The target is the cyclophilin TM1367-like domain-containing protein from Halobacteria.

Target sequence: MSDLRVTVADRDLEAEWTDDAPETRAALEAALPVAGEATRWGDELYFDLELDAPLENAREAVPEGAIAYWPAGGKLCLFWGPTPASEDGEPRAAAPVTVVGRVTDTEPLDELDGEARVRLENDRQ

Starting nanobody, numbered sequentially along the chain: QLQLVESGGGLVQAGGSMRLSCAASRNIRAYTLGWHRQAPGKQRELVAKIDDGGTDYADSVKGRFTISRDNTKNTVYLQMNSLKVEDTAVYYCAAFFIYSDETYWGQGTQVTVSS

A model of the two together, with the target as the first chain:
């Protein structure tokens, strides 16, 4: 069973928390549900979200499906493929970000065209 | 933190051409890049901008100015053709980070167009 339900437009995706961002996870989990009209940047969507969290184990190159947070400007980010910052086709953020979770199957996002509304919520069943 | 350094300004005759360069201290792929100008006694105005979606120009320079970039050199350019006396200004390179409202500015380079 998944930890998180991520809705992108009319697509529902399952996601899991990571273990290496405990302060960011705690802040995000406490704020759930969250939603926003996300901006598209390659195979990344991001929207404004204010969390009280530091950078934790931050990196630019992120795994496919990464859910990440950029605390300096309050952005929650979702990655599923290359961005304009990518060097070898890997998902890559515009700045170092804290990866807090991962969507387990990103295939439904392959067809996504443009911007979309994104919603995250607890999915404990 | 991003640093921007302009070069290529100077004195040019009306009808002439000039190319400005702006070198960035790090990778520019995550920025909207642009050129602004400020003539004496006027407010700073956007001249041209470039991002992953394309280019955009002020009406007063369309067809005469071209913005371009070289991501491998972290450099953005402004090619200015058919220069007019009213193009005289300090030209500033600007970078806007894609995730934020932060704008980074160069120190500016003077362009003077003489009749």

All structures and substitution effects described here are computational predictions, and none has been measured experimentally.

The first variant, G53R in CDR2 of the binder, is predicted to stabilize the complex relative to the starting nanobody. Glycine makes no lasting contact with the target, whereas the long, positively charged arginine reaches target E115 and forms a salt bridge. This variant becomes the template, the best design so far, on which each new variant is built and against which it is compared.

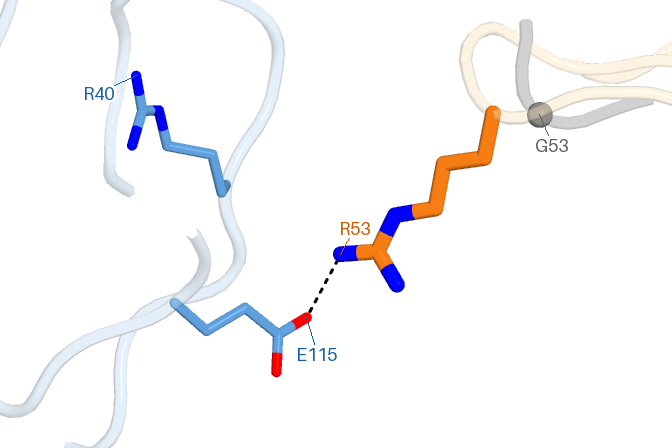
G53R is shown with the old residue in gray, the new one in orange, and target R40 and E115 in blue. Throughout, dashed lines are the polar contacts of just the one model drawn; only those that persist from model to model count as bonds in the text.

At the neighboring CDR2 position, D52W is predicted to stabilize the complex strongly. In the template, the aspartate touches only target P84. Tryptophan keeps that contact, spreads across target R40, W41 and G42, and hydrogen bonds to the R40 backbone. Binder Y99 also gains contact with target C77 and A95. The indole probably suits this site because it combines a broad packing surface with a hydrogen bond donor. W52 joins R53 in the template.

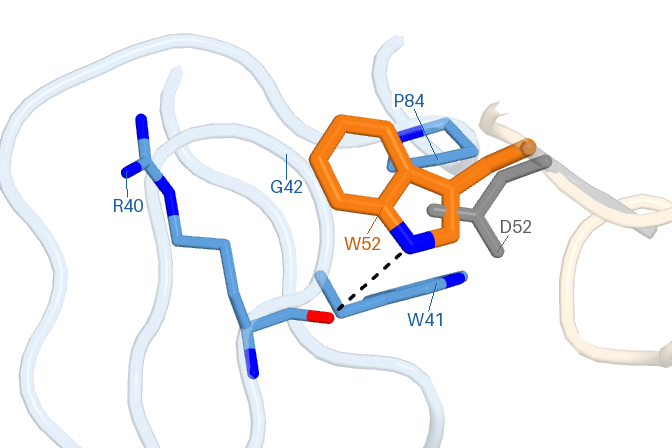
D52W is shown with target R40, W41, G42 and P84.

In CDR3, D101G has a predicted stabilizing effect on the complex. Neither residue touches the target consistently, and the only change elsewhere is that binder Y99 loses contact with target C77, so the contacts do not explain the gain. Glycine may let the loop adopt a more favorable backbone shape, or removing a negative charge may help against this acidic target. G101 is carried forward with W52 and R53.

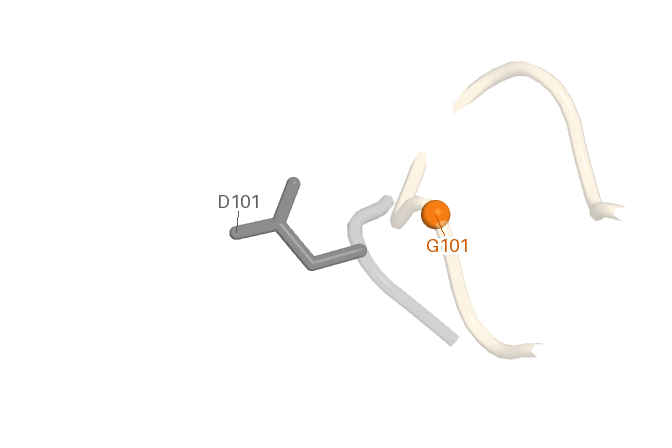
D101G is shown, with no target residue near enough to be drawn.

Reversing a CDR2 charge with R53D is predicted to destabilize the complex. The salt bridge to target E115 disappears, aspartate finds no lasting partner of its own, and binder Y99 no longer touches target A95. A short acidic side chain is plausibly a poor neighbor for the target glutamate. The template keeps R53.

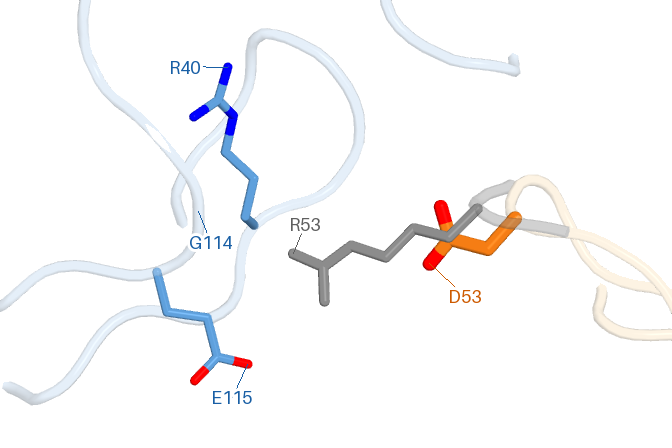
R53D is shown beside target R40, G114 and E115.

The CDR3 substitution I98M is predicted to destabilize the complex strongly. Isoleucine sits against target W41, Y46 and A94, and its backbone hydrogen bonds to Y46. Methionine still meets the aromatic residues but loses the A94 contact and the hydrogen bond, while neighboring binder Y99 loses its hydrogen bond to the A94 backbone. Since both side chains are hydrophobic, the difference probably lies in shape: the branched isoleucine may hold the loop in place better than the flexible methionine. I98 is retained.

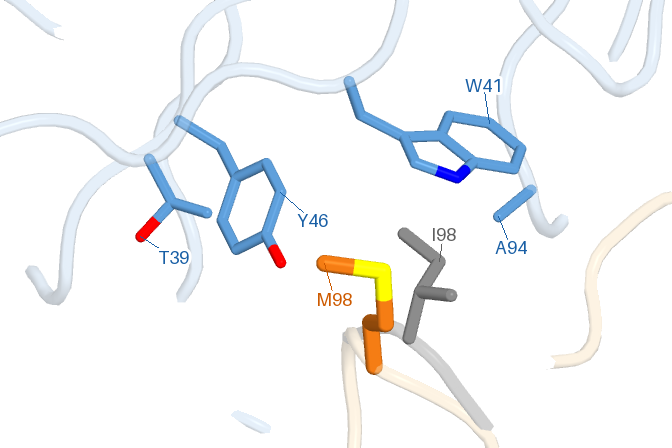
I98M is shown among target T39, W41, Y46 and A94.

For Y99M, one residue further along CDR3, the prediction is a much less stable complex. Tyrosine lies against target E44, Y46, W70, A94 and A95, and forms hydrogen bonds to E44 and the A94 backbone. Methionine preserves only the packing with Y46, W70 and A94. Nonpolar contact alone therefore appears insufficient at a site that also offers polar partners, and Y99 stays in the template.

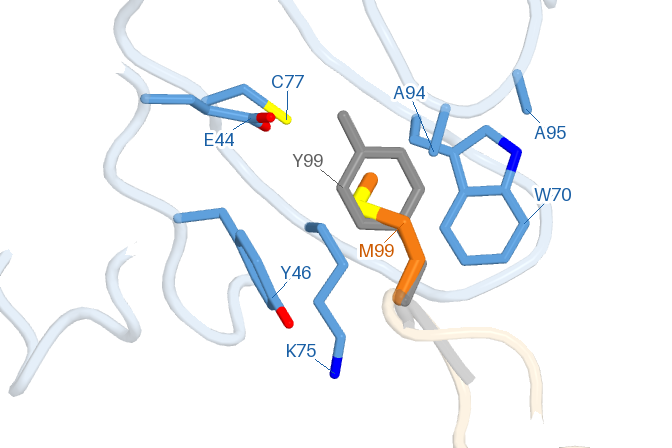
Y99M is shown with target E44, Y46, W70, K75, C77, A94 and A95.

In CDR1, R29E is predicted to destabilize the complex. Arginine rests against target A85, whereas glutamate only grazes target W41, P84 and A85. The looser contact may account for the loss, and a negative charge may also be unwelcome beside the loop that carries target E87. The substitution is not kept.

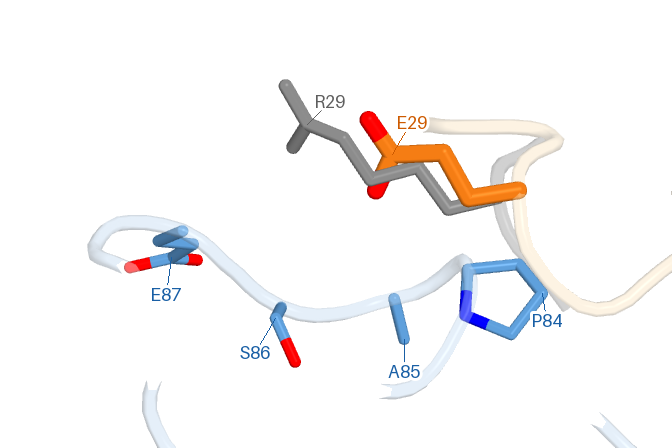
R29E is shown alongside target P84, A85, S86 and E87.

Restoring the starting glycine with R53G produces a large predicted destabilization. The salt bridge to target E115 is lost, and adjacent binder W52 also loses its packing against target R40 and G42. This suggests that position 53 influences how the tryptophan is seated, perhaps because glycine leaves CDR2 too flexible. The template is unchanged.

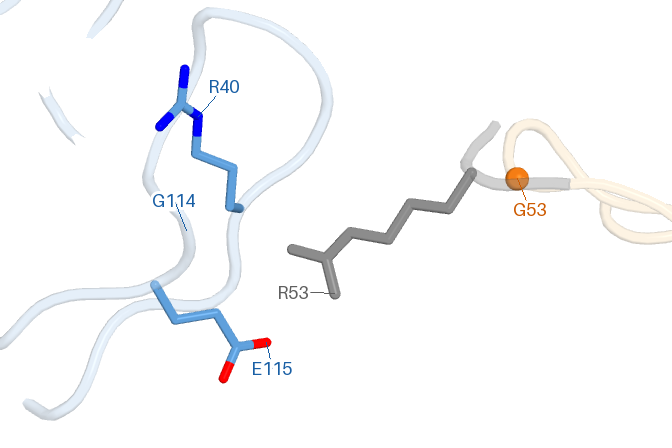
R53G is shown with target R40, G114 and E115.

The CDR1 variant R29K leaves the predicted stability of the complex about the same. Lysine lies against target A85 as arginine does, and binder Y99 regains its contact with target C77 without evident benefit. Together with R29E, this suggests that either long basic side chain suits the position better than an acidic one. R29 remains in the template.

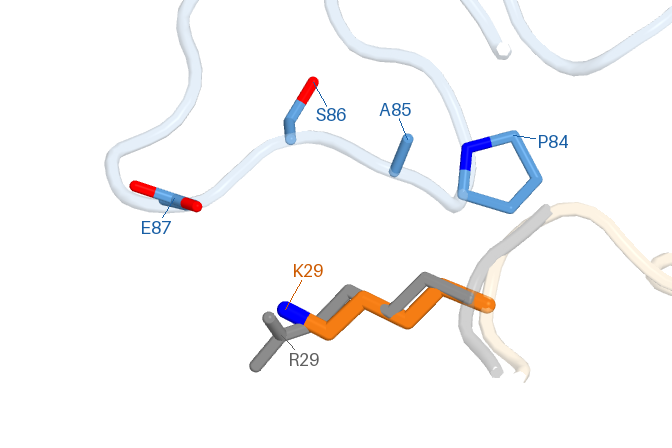
R29K is shown next to target P84, A85, S86 and E87.

With W52M in CDR2, the complex is predicted to be strongly destabilized. Methionine touches only target P84, giving up the tryptophan's contacts with target R40, W41 and G42 and its hydrogen bond to the R40 backbone. Elsewhere, binder R53 loses its salt bridge to target E115 and binder S100 leaves target W70, although binder R29 gains contact with target E87. A flexible hydrophobic chain seems unable to replace the flat indole, and W52 is kept.

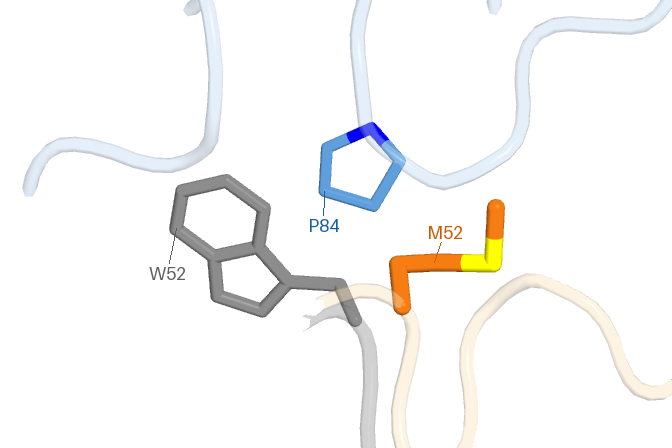
W52M is shown near target P84, with the old binder superimposed on the new pose.

D56T, further along CDR2, is predicted neither to stabilize nor to destabilize the complex appreciably. Aspartate and threonine both lack any persistent contact with the target, consistent with a position outside the interface. Removing a negative charge from the binder is thus not automatically helpful. The template retains D56.

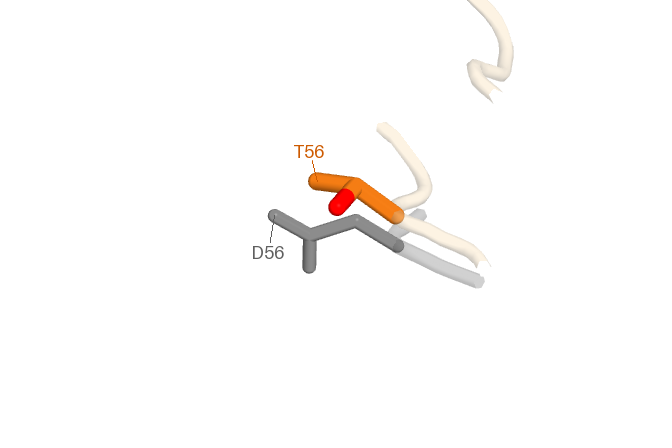
D56T is shown, with no target residue within drawing range.

The CDR2 substitution R53Q has essentially no effect on predicted stability. Glutamine gives up the salt bridge to target E115 and forms no lasting contact in its place, so that bridge appears dispensable. The contacts at this position do not explain why glutamine is tolerated when glycine and aspartate are not. One possibility is that a long side chain without a negative charge is enough to support the loop. R53 stays.

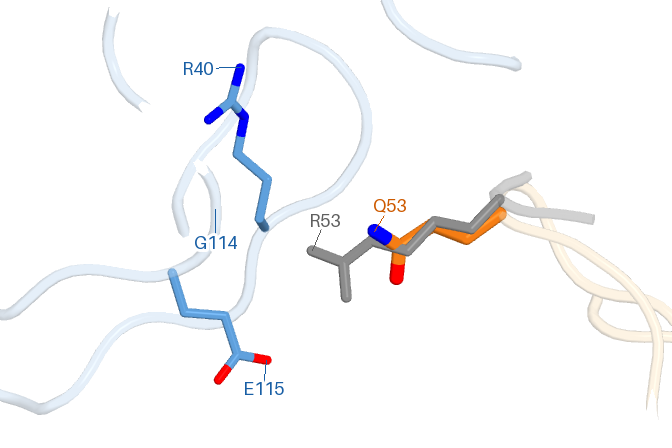
R53Q is shown near target R40, G114 and E115.

Introducing proline into CDR1 with A30P leaves the complex about as stable as the template in the prediction. Alanine touches target W41 and A94, while proline touches only A94. The site appears to accept either compact nonpolar residue, with no net cost from the missing W41 contact. The substitution is not carried forward.

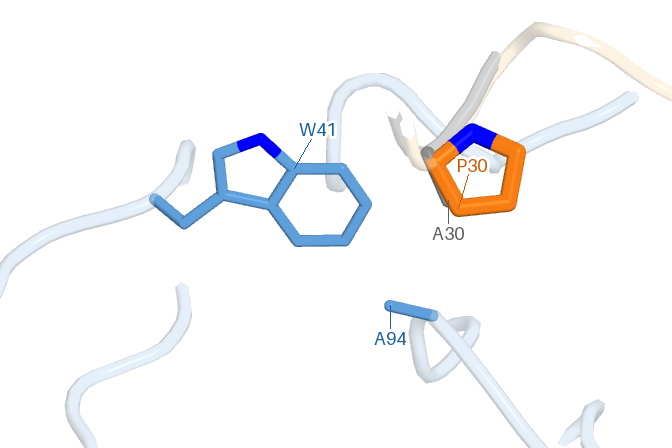
A30P is shown with target W41 and A94.

Exchanging one CDR2 aromatic residue for another, W52Y is predicted to destabilize the complex. Like tryptophan, tyrosine lies against target W41 and P84 and hydrogen bonds to the target R40 backbone, and it adds a hydrogen bond to the backbone of target G42. However, the packing against R40 and G42 is lost, as is the salt bridge between binder R53 and target E115. The added hydrogen bond apparently does not make up for the smaller ring. The template keeps tryptophan.

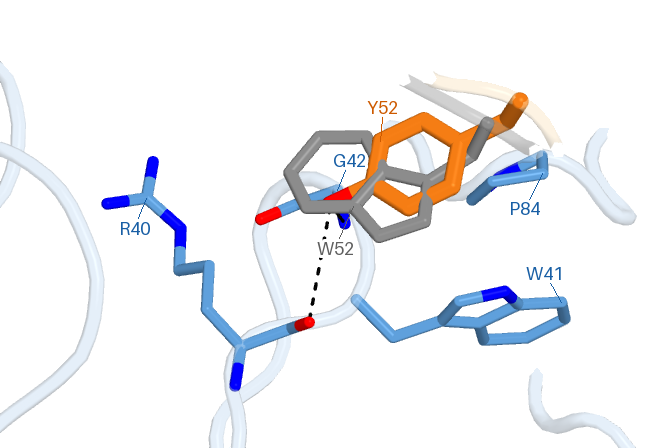
W52Y is shown beside target R40, W41, G42 and P84.

At the same position, W52F brings a large predicted destabilization. Phenylalanine retains only the contacts with target W41 and P84, and its ring cannot donate a hydrogen bond to the target R40 backbone. The salt bridge from binder R53 to target E115 is again absent. Because tyrosine has the same packing partners and also loses that bridge, yet costs less, hydrogen bonding to the target backbone probably matters here. W52 is retained.

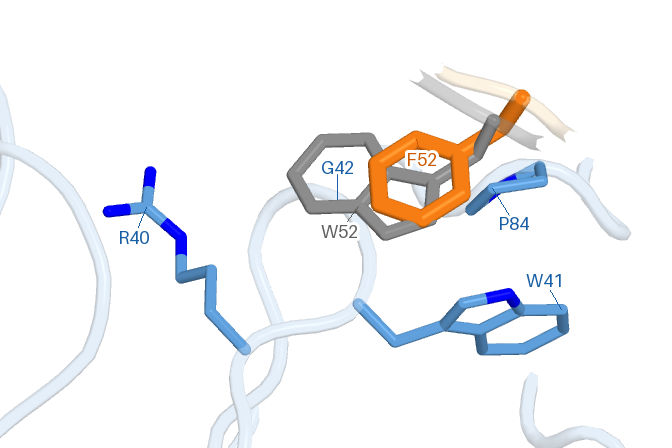
W52F is shown with target R40, W41, G42 and P84.

In CDR3, Y99N is predicted to destabilize the complex severely. The variant cannot be placed reliably on the target, so no contacts can be assigned to the asparagine. Although polar, this side chain is probably too small to lie against target Y46 and W70 while reaching E44 and the A94 backbone as tyrosine does. The template keeps Y99.

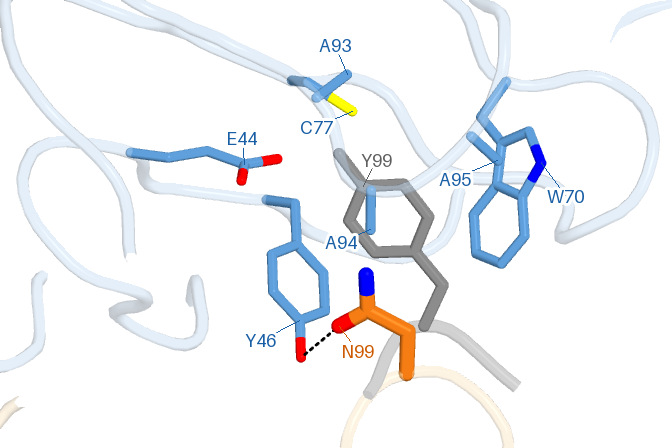
Y99N is shown with target E44, Y46, W70, C77, A93, A94 and A95.

For R53K in CDR2, the predicted stability is about equal to that of the template. Lysine preserves the positive charge, but it neither maintains the salt bridge to target E115 nor makes another persistent contact. As with glutamine, this points to a long, non-acidic side chain mattering more than the specific ion pair. Arginine is left in place.

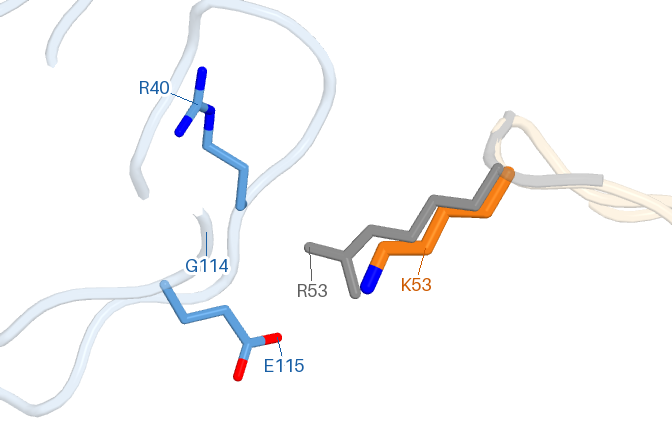
R53K is shown alongside target R40, G114 and E115.

The CDR3 variant Y99R is predicted to destabilize the complex greatly. Its modelled position on the target is too uncertain to show what, if anything, replaces the tyrosine's packing and hydrogen bonds. Arginine could in principle pair with target E44, but its flexible, charged side chain is probably a poor substitute for a phenol ring beside target Y46 and W70. The substitution is not adopted.

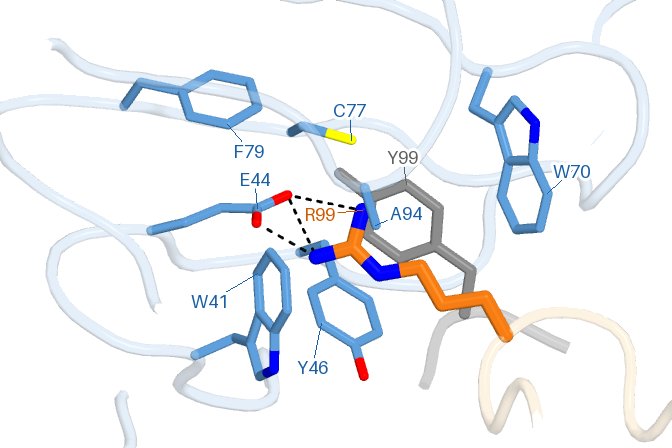
Y99R is shown with target W41, E44, Y46, W70, C77, F79 and A94.

The best design overall carries D52W, G53R and D101G. Its interface is modelled with confidence, and its complex is predicted to be far more stable than that of the starting nanobody.

Final sequence: QLQLVESGGGLVQAGGSMRLSCAASRNIRAYTLGWHRQAPGKQRELVAKIDWRGTDYADSVKGRFTISRDNTKNTVYLQMNSLKVEDTAVYYCAAFFIYSGETYWGQGTQVTVSS

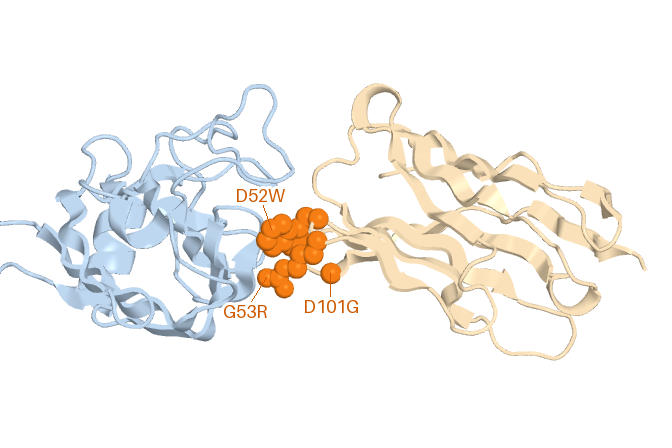
The whole final complex is shown with the target in pale blue, the binder in pale orange, and the side chains that differ from the start as orange spheres.

Against this target, the predictions favor a binder anchored by positions 52, 98 and 99. Position 52 is best served by a large aromatic side chain that covers target R40, W41, G42 and P84 and donates a hydrogen bond to the backbone. Tryptophan does best, tyrosine falls short, and phenylalanine, methionine and aspartate fall far short. Position 98 favors branched isoleucine over methionine against target W41, Y46 and A94. Position 99 favors tyrosine, which combines packing against target Y46 and W70 with hydrogen bonds to E44 and the A94 backbone. Methionine, asparagine and arginine are all strongly disfavored there. The flanking binder residues F97 and S100 also touch target W70, but their preferences are untested.

Around these anchors, the predictions allow more freedom. Binder position 53 accepts arginine, lysine or glutamine, position 29 accepts arginine or lysine, and position 30 accepts alanine or proline. Away from direct contact, glycine is favored over aspartate at position 101, while aspartate and threonine serve about equally at position 56. The choices to avoid at these outer positions are glycine or aspartate at 53 and glutamate at 29.